User: The target is a HEAT repeat domain-containing protein from Acidianus: MESRIKEYLQSEDKELKHEAWNYVEAHYKELGKDFIIEMLKFPDTGTRYRAWNFVKKLVEEKFLTVEECKALSPYFLEMLKDNNVVVRALSWYVTLIPLIDIGIIDKEKVVKEYSRYLCEIKEQEYKDVLEEVREELGIKC

The starting antibody Fv, numbered sequentially along its heavy (HC) and light (LC) chains, is: VH: EVKLEESGGGLVQPGGSMKLSCVASGFHLYDQAINWVRQSPEKGLEWVAEIYADLDEDVTYYAESVKGRFTISSDKSKRSVYLQMNNLRAEDTGIYFCSLSNPFFDYWGQGTLVTVSS VL: QAVVTQESALTTSPGETVTLTCRSSTGAVNDIYYANWVQEKPDHLFTGLIGGTSNRLPGVPARFSGSLIGDKAALTITGAQTDDEAIYFCALRYFGYTVFGGGTKLTVL

The predicted pose of the binder on its target:
């Protein structure tokens, strides 16, 4: 089961990938902590992005600790500068603020070291949501 | 606070069309699954459609009973999900709810009534 | 498409343990990804209880639990309360679709 799920989580088939991720969210306790930590480091950036969105819930339920997630934070931070603009924009808008709020990501480090990657996003479809991020973080481009 | 509010229901003739809306407040739609579920006395609860925001494009699913007639869509900037219903039939009559499935039907709206009758 | 079957009605008393079940027409629940449980109270008030077969949703009282029993999904209420009188729906997630059961009317008397 676990190795088949990992194959699906790398699939180009979006329905298969989505169903596989639903399975992970439904069965994370049975899959175990090591499996979820592997998802936080997963080579496929779509799956890794989904795993980092799941972190807040996992910390609230005490399945993972803040310290465990902080040790893995480089795998998230890489997505703030991802070449795929969709991954980059959504990592800034959806994922980052919750991780700052629960103490996994240092706001000052992100503002100081990563602001360029937010400011370089030109796509109009993200204009309003990224303005919210800039205002929340105090980033001037 | 997460809230969902449906609108757009009403009376329609068989063969007609109608568009339902679901407006979310307190959350964004990225990486959220929103479902339409309908309730009737004859069939109880019936799952109708789901939209899940993927990174590049949305993933959509439909019940066999509505496939080809109904289209689910979203406007993430308006935090809204829509259900376009075409070629309506009497058996489509019911109260239509939107529900956030992140991933477990966590939150439900109040419902909007659709009546398909001649 | 699969058919999902639940008891139509069950009666219990305050303080008792009651178990509701949910069966798939396609065989054992191991042919599905997971089960969800939803409570309906008067005037179409729906509340999620259990997701992913056994995961209690936020704010749901600890007396509600979900499990697999044999080839079925189950919702157990340990120490039922009069306020638990409601209709309980299970939803089974299959690959690419979801099917609701017919609902169980729980009477607490």
């Amino acid at each position: 089961m676990e190795s088949r799920i990992k194959e699906y989580l790398q699939s180009e088939d979006k329905e298969l990938k989505h169903e596989a991720w639903n399975y992970v969210e439904a069965h994370y306790k049975e899959l175990g902590k090591d499996f979820i930590i592997e998802m936080l480091k997963f080579p496929d950036t779509g799956t890794r992005y989904r795993a980092w969105n799941f972190v807040k819930k996992l910390v609230e339920e005490k399945f993972l600790t803040v310290e465990e997630c902080k040790a893995l934070s480089p795998y998230f931070l890489e997505m703030l500068k991802d070449n795929n603009v969709v991954v980059r924009a959504l990592s800034w808008y959806v994922t980052l603020i919750p991780l700052i709020d629960i103490g996994i990501i240092d706001k000052e480090k992100v503002v100081k070291e990563y602001s360029r990657y937010l400011c370089e996003i030109k796509e109009q479809e993200y204009k309003d949501v990224l303005e919210e991020v800039r205002e929340e973080l105090g980033i001037k481009c | 606070e997460v809230k969902l509010e449906e609108s757009g229901g009403g009376l329609v003739q068989p063969g007609g069309s109608m568009k339902l809306s679901c407006v979310a407040s307190g959350f964004h739609l990225y990486d959220q699954a929103i479902n339409w579920v309908r309730q009737s006395p004859e069939k109880g609860l019936e799952w109708v459609a789901e939209i899940y925001a993927d990174l590049d494009e949305d993933v959509t699913y439909y019940a066999e009973s509505v496939k080809g007639r109904f289209t689910i869509s979203s406007d993430k900037s308006k935090r809204s999900v829509y259900l376009q219903m075409n070629n309506l039939r009497a058996e489509d009559t019911g109260i239509y709810f939107c529900s956030l499935s992140n991933p477990f039907f966590d939150y439900w709206g109040q419902g909007t009534l659709v009546t398909v009758s001649s | 498409q699969a058919v999902v079957t639940q008891e139509s009605a069950l009666t219990t008393s305050p303080g008792e343990t009651v178990t509701l079940t949910c069966r798939s027409s396609t065989g054992a629940v191991n042919d599905i990804y997971y089960a969800n449980w939803v409570q309906e109270k008067p005037d179409h008030l729906f509340t999620g209880l259990i997701g992913g077969t056994s995961n209690r949703l936020p704010g749901v009282p600890a007396r509600f639990s979900g499990s697999l029993i044999g080839d079925k999904a189950a919702l157990t209420i340990t120490g039922a309360q009069t306020d638990d009188e409601a209709i309980y729906f299970c939803a089974l997630r299959y690959f690419g679709y979801t099917v609701f059961g017919g609902g169980t009317k729980l009477t607490v008397l």

Reply: All structures and binding effects here are computed predictions, not measurements.

User: HC His28 rests against target Tyr93 and Val94, and HC Asp31 hydrogen-bonds to target Tyr49 and Asn53. Does HC H28N with HC D31N raise, lower or preserve binding?

Reply: It is predicted to preserve it, so the starting design stays. HC Asn28 touches only target Tyr93, and HC Asn31 meets target Asn53 without either hydrogen bond, suggesting those bonds add little.

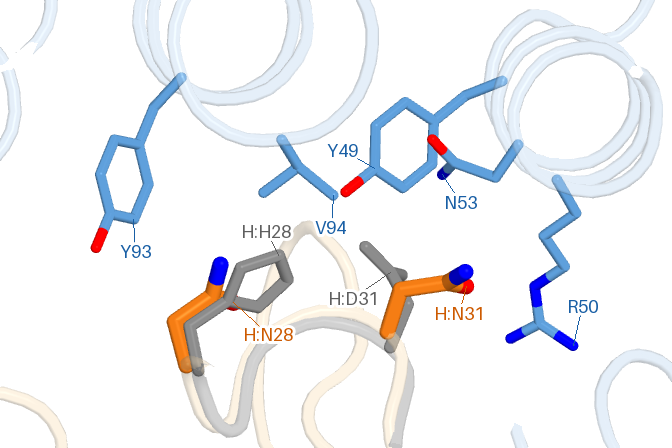
HC D31N and H28N near target Tyr49, Asn53, Tyr93 and Val94, with old side chains gray, new ones orange and target residues blue. Dashes in these pictures mark polar contacts in a single prediction; the discussion ignores those that don't recur across predictions.

User: LC Tyr33 lies against target Glu19 and Tyr23, its backbone bonding to target His27. The LC Gly96 backbone bonds to target Glu19. Would LC Y33E with LC G96S hurt binding?

Reply: Yes, it's predicted to hurt. LC Glu33 makes no lasting contact, and LC Ser96 only grazes target Glu19. Trading a ring for a negative charge near that acid probably costs, though either swap could be responsible.

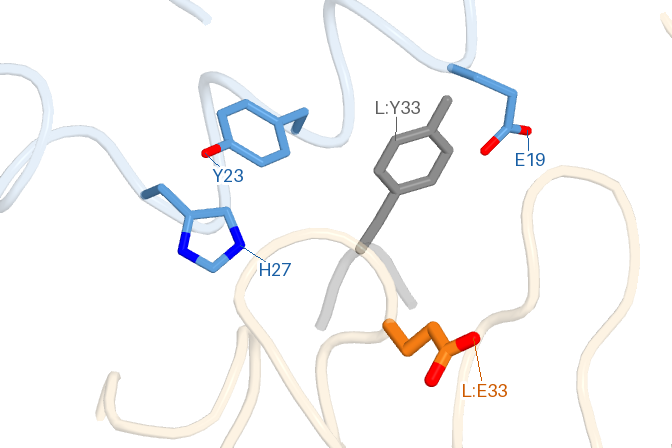
LC Y33E beside target Glu19, Tyr23 and His27.

User: HC Phe104 touches target Ala26, and LC Gly96 bonds to target Glu19. Would HC F104I with LC G96D outcompete the starting design?

Reply: No, it is expected to lose badly. No reliable bound structure emerges, so contacts cannot explain why. One possibility is repulsion between LC Asp96 and target Glu15 and Glu19.

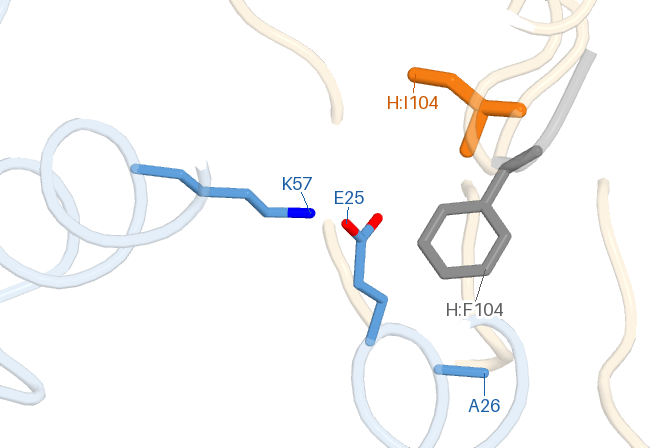
HC F104I with target Glu25, Ala26 and Lys57.

User: LC Arg93 forms a salt bridge with target Glu19. With LC R93K, plus HC F104L beside target Ala26, would you call the binder stronger or weaker?

Reply: Weaker, by prediction. LC Lys93 keeps the bridge, while HC Leu104 just brushes target Lys57. LC Gly96 loses its bond, and HC Glu50 sits close to the like-charged target Glu19, so the surrounding polar network may suffer.

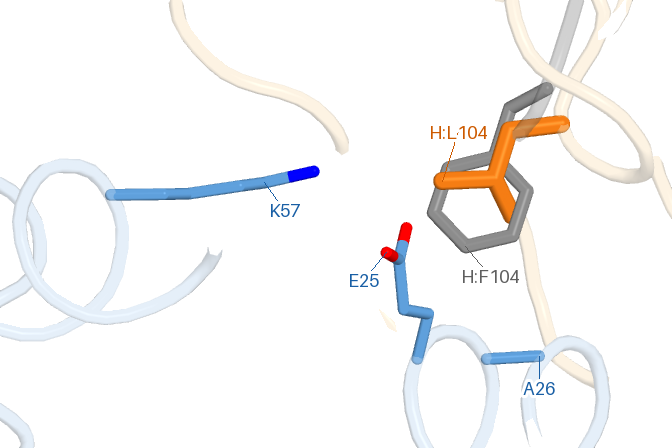
HC F104L with target Glu25, Ala26 and Lys57.

User: LC Tyr34 contacts target Asn22 and Ala26, and LC Arg93 pairs with target Glu19. Does LC Y34L with LC R93Y raise, lower or preserve binding?

Reply: It lowers predicted binding sharply, leaving no trustworthy pose. Losing a ring and a charge pair together may be too much.

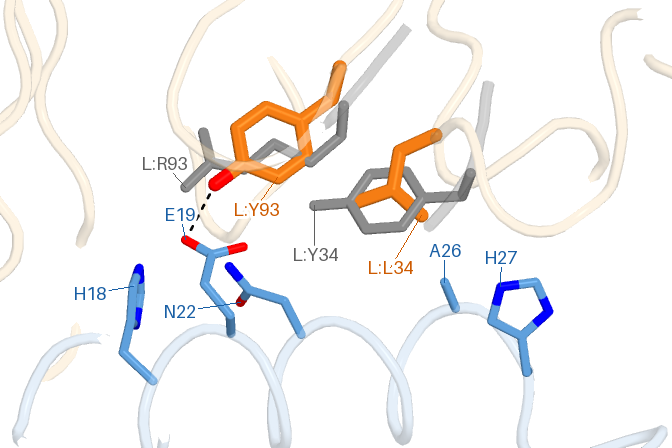
LC Y34L and R93Y with target Glu19, Asn22 and Ala26.

User: HC Leu55 sits against target Gly46 and Tyr49, and LC Tyr33 against target Glu19 and Tyr23. Would HC L55I with LC Y33H hurt how the binder sticks?

Reply: No, the prediction shows no real effect, and neither swap is kept. HC Ile55 contacts target Tyr49 and Val87. LC His33 loses the packing but retains the backbone bond to target His27, which may matter more.

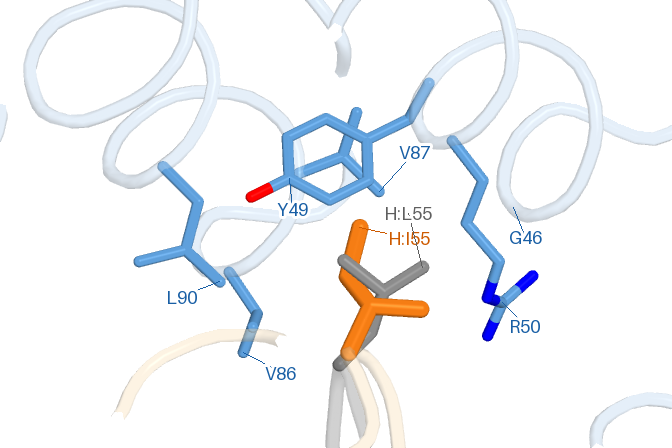
HC L55I among target Gly46, Tyr49, Val87 and Leu90.

User: HC Tyr30 nestles against target Leu90, Tyr93 and Val94, and LC Arg93 bridges to target Glu19. Would HC Y30I with LC R93S outcompete the starting design?

Reply: No, it is predicted to lose by a wide margin, with no dependable placement. Smaller side chains could weaken both the hydrophobic patch and the polar contact, but their shares cannot be separated.

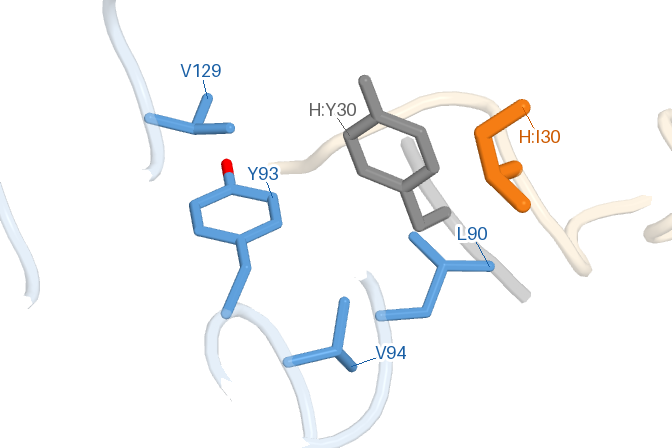
HC Y30I with target Leu90, Tyr93 and Val94.

User: LC Tyr33 meets target Glu19, Tyr23 and His27, while LC Gly96 bonds only to target Glu19. Would LC Y33F with LC G96K make a stronger or weaker binder?

Reply: Stronger, as modelled, and this becomes the best design so far. Both backbone bonds survive, LC Phe33 touches target Met1 and Tyr23, and LC Lys96 adds a salt bridge to target Glu15. A positive charge plausibly suits this acidic stretch of helix, although neither swap is tested alone.

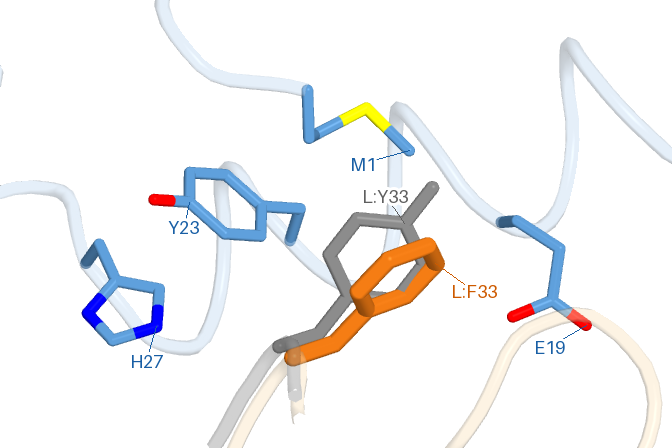
LC Y33F beside target Met1, Glu19, Tyr23 and His27.

User: In that design, HC Phe104 contacts target Glu25 and Ala26, and LC Phe95 covers target Leu16 and Glu19. Does HC F104N with LC F95H raise, lower or preserve binding?

Reply: It greatly lowers computed binding. HC Asn104 has no stable partner, and LC His95 keeps only target Glu19. A smaller, more polar ring probably leaves the hydrophobic target Leu16 poorly covered.

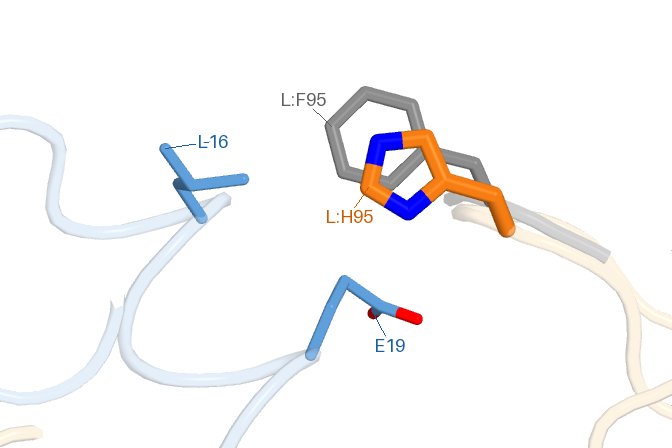
LC F95H with target Leu16 and Glu19.

User: LC Phe33 meets target Met1, Tyr23 and His27. Would LC F33V hurt, together with HC F104L beside target Glu25 and Ala26?

Reply: Yes, it's predicted to hurt a lot. Neither new residue holds a contact. LC position 33 may need a ring to stay seated, since tyrosine, histidine and phenylalanine keep its backbone bond while glutamate and valine do not.

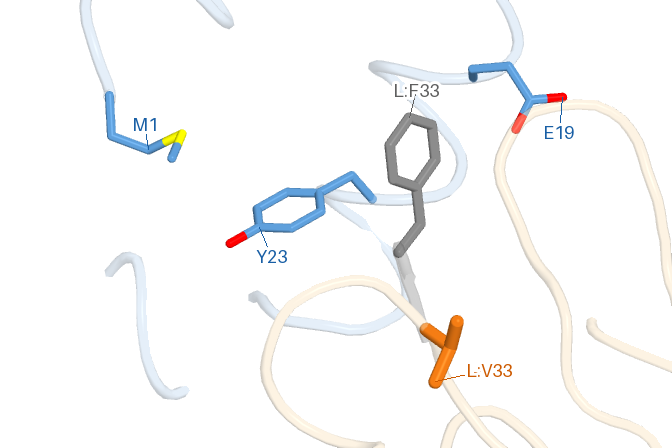
LC F33V with target Met1, Glu19 and Tyr23.

User: HC Glu50 hydrogen-bonds to target His18, and HC Leu55 touches target Gly46, Tyr49 and Val86. Would HC E50Y with HC L55I outcompete the best design so far?

Reply: Yes, it is expected to, and both swaps carry forward. HC Tyr50 both bonds to and leans on target His18, while HC Ile55 reaches target Tyr49, Val87 and Leu90. Since HC L55I also appears in a neutral pair, the tyrosine is the likelier contributor, perhaps by adding packing and removing an acid near target Glu19.

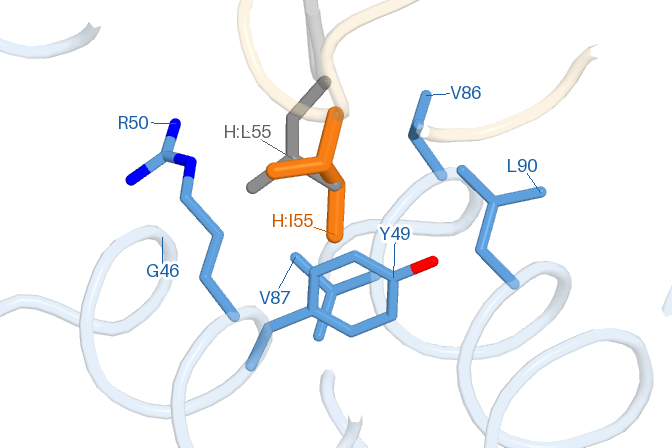
HC L55I among target Tyr49, Val86, Val87 and Leu90.

User: Now HC Asp31 bonds to target Tyr49, and HC Phe104 contacts target Glu25, Tyr28, Phe54 and Lys57. With HC D31N and HC F104G, is the result stronger or weaker?

Reply: Neither; predicted binding is comparable, and the swaps are not kept. HC Asn31 retains the bond, so charge seems unnecessary there. HC Gly104 loses its contacts, while LC Tyr34 gains a bond to target Asn22. The HC Phe104 ring looks dispensable here, so earlier losses involving it may owe more to the accompanying swaps.

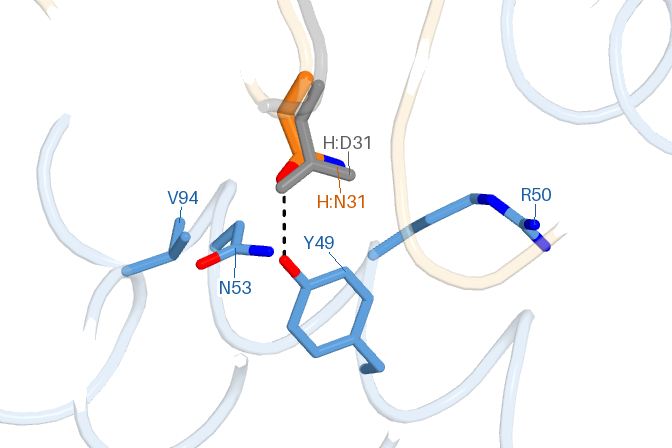
HC D31N near target Tyr49, Arg50 and Asn53.

User: HC Tyr50 engages target His18, and LC Phe33 meets target Glu19, Tyr23 and His27. Does HC Y50S with LC F33P raise, lower or preserve binding?

Reply: It lowers it steeply in the prediction. Neither replacement stays in touch with the target. Serine is probably too short, and proline lacks both an aromatic ring and a backbone NH.

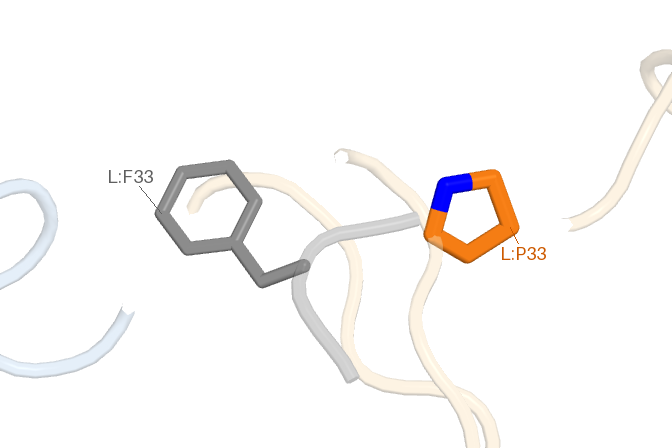
LC F33P, with the earlier binder overlaid on the new pose.

User: HC Tyr52 rests on target His18, and LC Phe95 on target Leu16 and Glu19. Would HC Y52K with LC F95N hurt binding?

Reply: Yes, a large loss is predicted. HC Lys52 still reaches target His18, but LC Asn95 merely skims target Glu19. Uncovering target Leu16 again accompanies a steep drop, though the lysine may contribute.

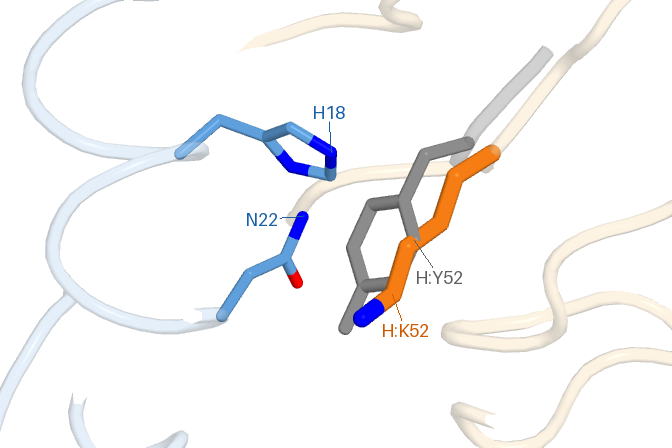
HC Y52K beside target His18 and Asn22.

User: HC Ile55 touches target Tyr49, Val87 and Leu90, and LC Phe33 meets target Glu19, Tyr23 and His27. Would HC I55P with LC F33Y outcompete the best design so far?

Reply: No, it is expected to lose. LC Tyr33 keeps the same contacts, but HC Pro55 sits on target Val86 and Leu90, and HC Asp54 and Asp56 lose their salt bridges to target Arg50. Proline probably reshapes that loop.

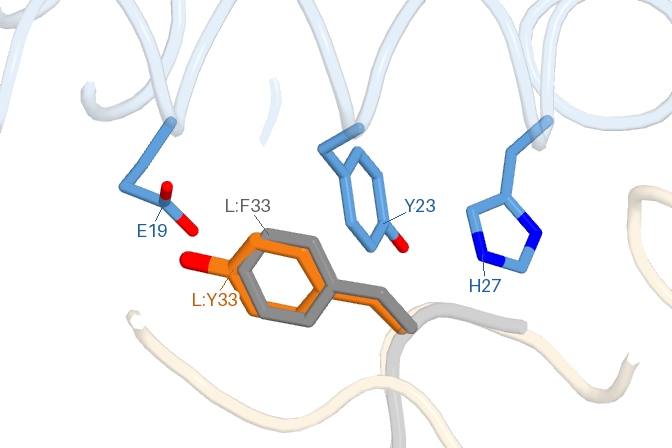
LC F33Y beside target Glu19, Tyr23 and His27.

User: HC Tyr30 covers target Leu90, Tyr93 and Val94, and LC Tyr34 touches target Ala26. Would HC Y30M with LC Y34V give a stronger or weaker binder?

Reply: Much weaker, by prediction, with no credible pose to inspect. Both designs replacing HC Tyr30 fare this way, hinting that its broad ring matters, but each carries a second swap.

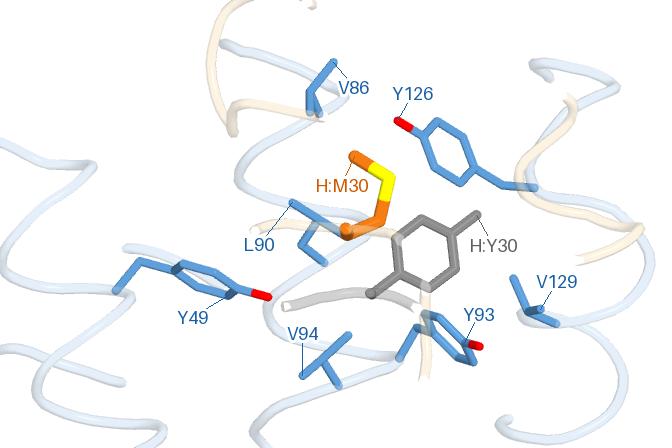
HC Y30M with target Leu90, Tyr93, Val94 and Tyr126.

User: LC Tyr34 contacts target Ala26, and LC Arg93 pairs with target Glu19. Does LC Y34H with LC R93H raise, lower or preserve binding?

Reply: It preserves modelled binding, and the best design so far stands. LC His34 still touches target Ala26, and LC His93 hydrogen-bonds to target Glu19. Since the earlier lysine design keeps the salt bridge yet loses ground, geometry may count for more than charge here.

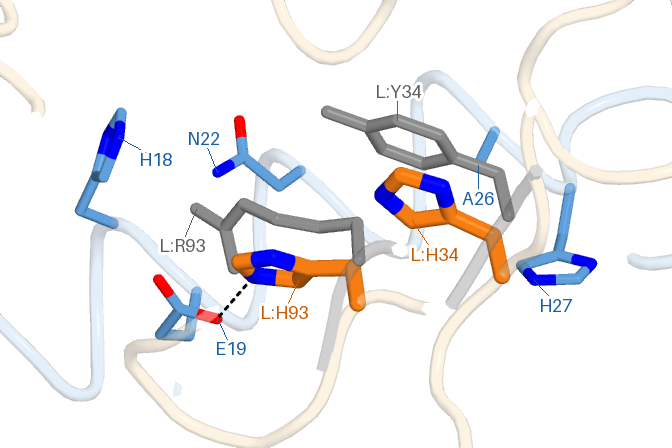
LC R93H and Y34H with target Glu19, Asn22 and Ala26.

User: Which design is best overall?

Reply: The one carrying HC E50Y, HC L55I, LC Y33F and LC G96K, predicted to bind far better than the start, with a confidently modelled interface: VH: EVKLEESGGGLVQPGGSMKLSCVASGFHLYDQAINWVRQSPEKGLEWVAYIYADIDEDVTYYAESVKGRFTISSDKSKRSVYLQMNNLRAEDTGIYFCSLSNPFFDYWGQGTLVTVSS VL: QAVVTQESALTTSPGETVTLTCRSSTGAVNDIFYANWVQEKPDHLFTGLIGGTSNRLPGVPARFSGSLIGDKAALTITGAQTDDEAIYFCALRYFKYTVFGGGTKLTVL

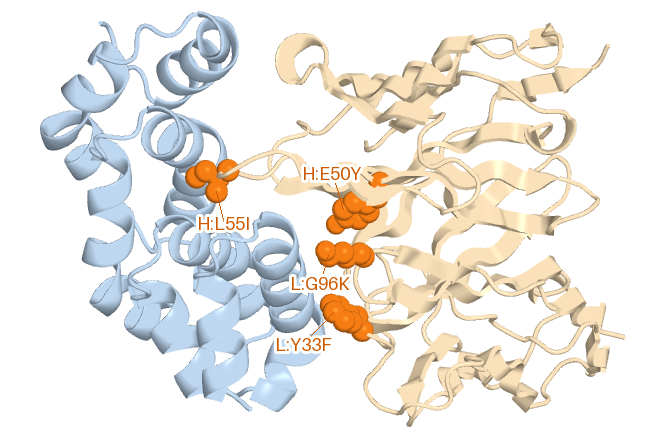
The final complex, with the target pale blue, the binder pale orange and side chains that differ from the start as orange spheres.

User: What does this target want from a binder?

Reply: The predictions favor aromatic rings and hydrogen-bond donors along the target's helical stretch from Lys14 to His27. HC Tyr50, Tyr52 and Tyr61 surround target His18, LC Phe95 covers target Leu16, and rings at LC positions 33 and 34 sit by target Tyr23 and Ala26. Target Glu15 and Glu19 suit LC Lys96 and arginine or histidine at LC position 93.

On the neighboring helices, they favor HC Tyr30 against target Leu90, Tyr93 and Val94, isoleucine or leucine at HC position 55, and HC Asp54 and Asp56 facing target Arg50. HC positions 28 and 31 appear more forgiving, as does HC position 104 in the final design.

They disfavor acids near target Glu19, nonaromatic residues at HC position 30 or LC positions 33 and 34, polar replacements for LC Phe95, and proline at HC position 55. Because all swaps come in pairs, each single-position preference remains an inference.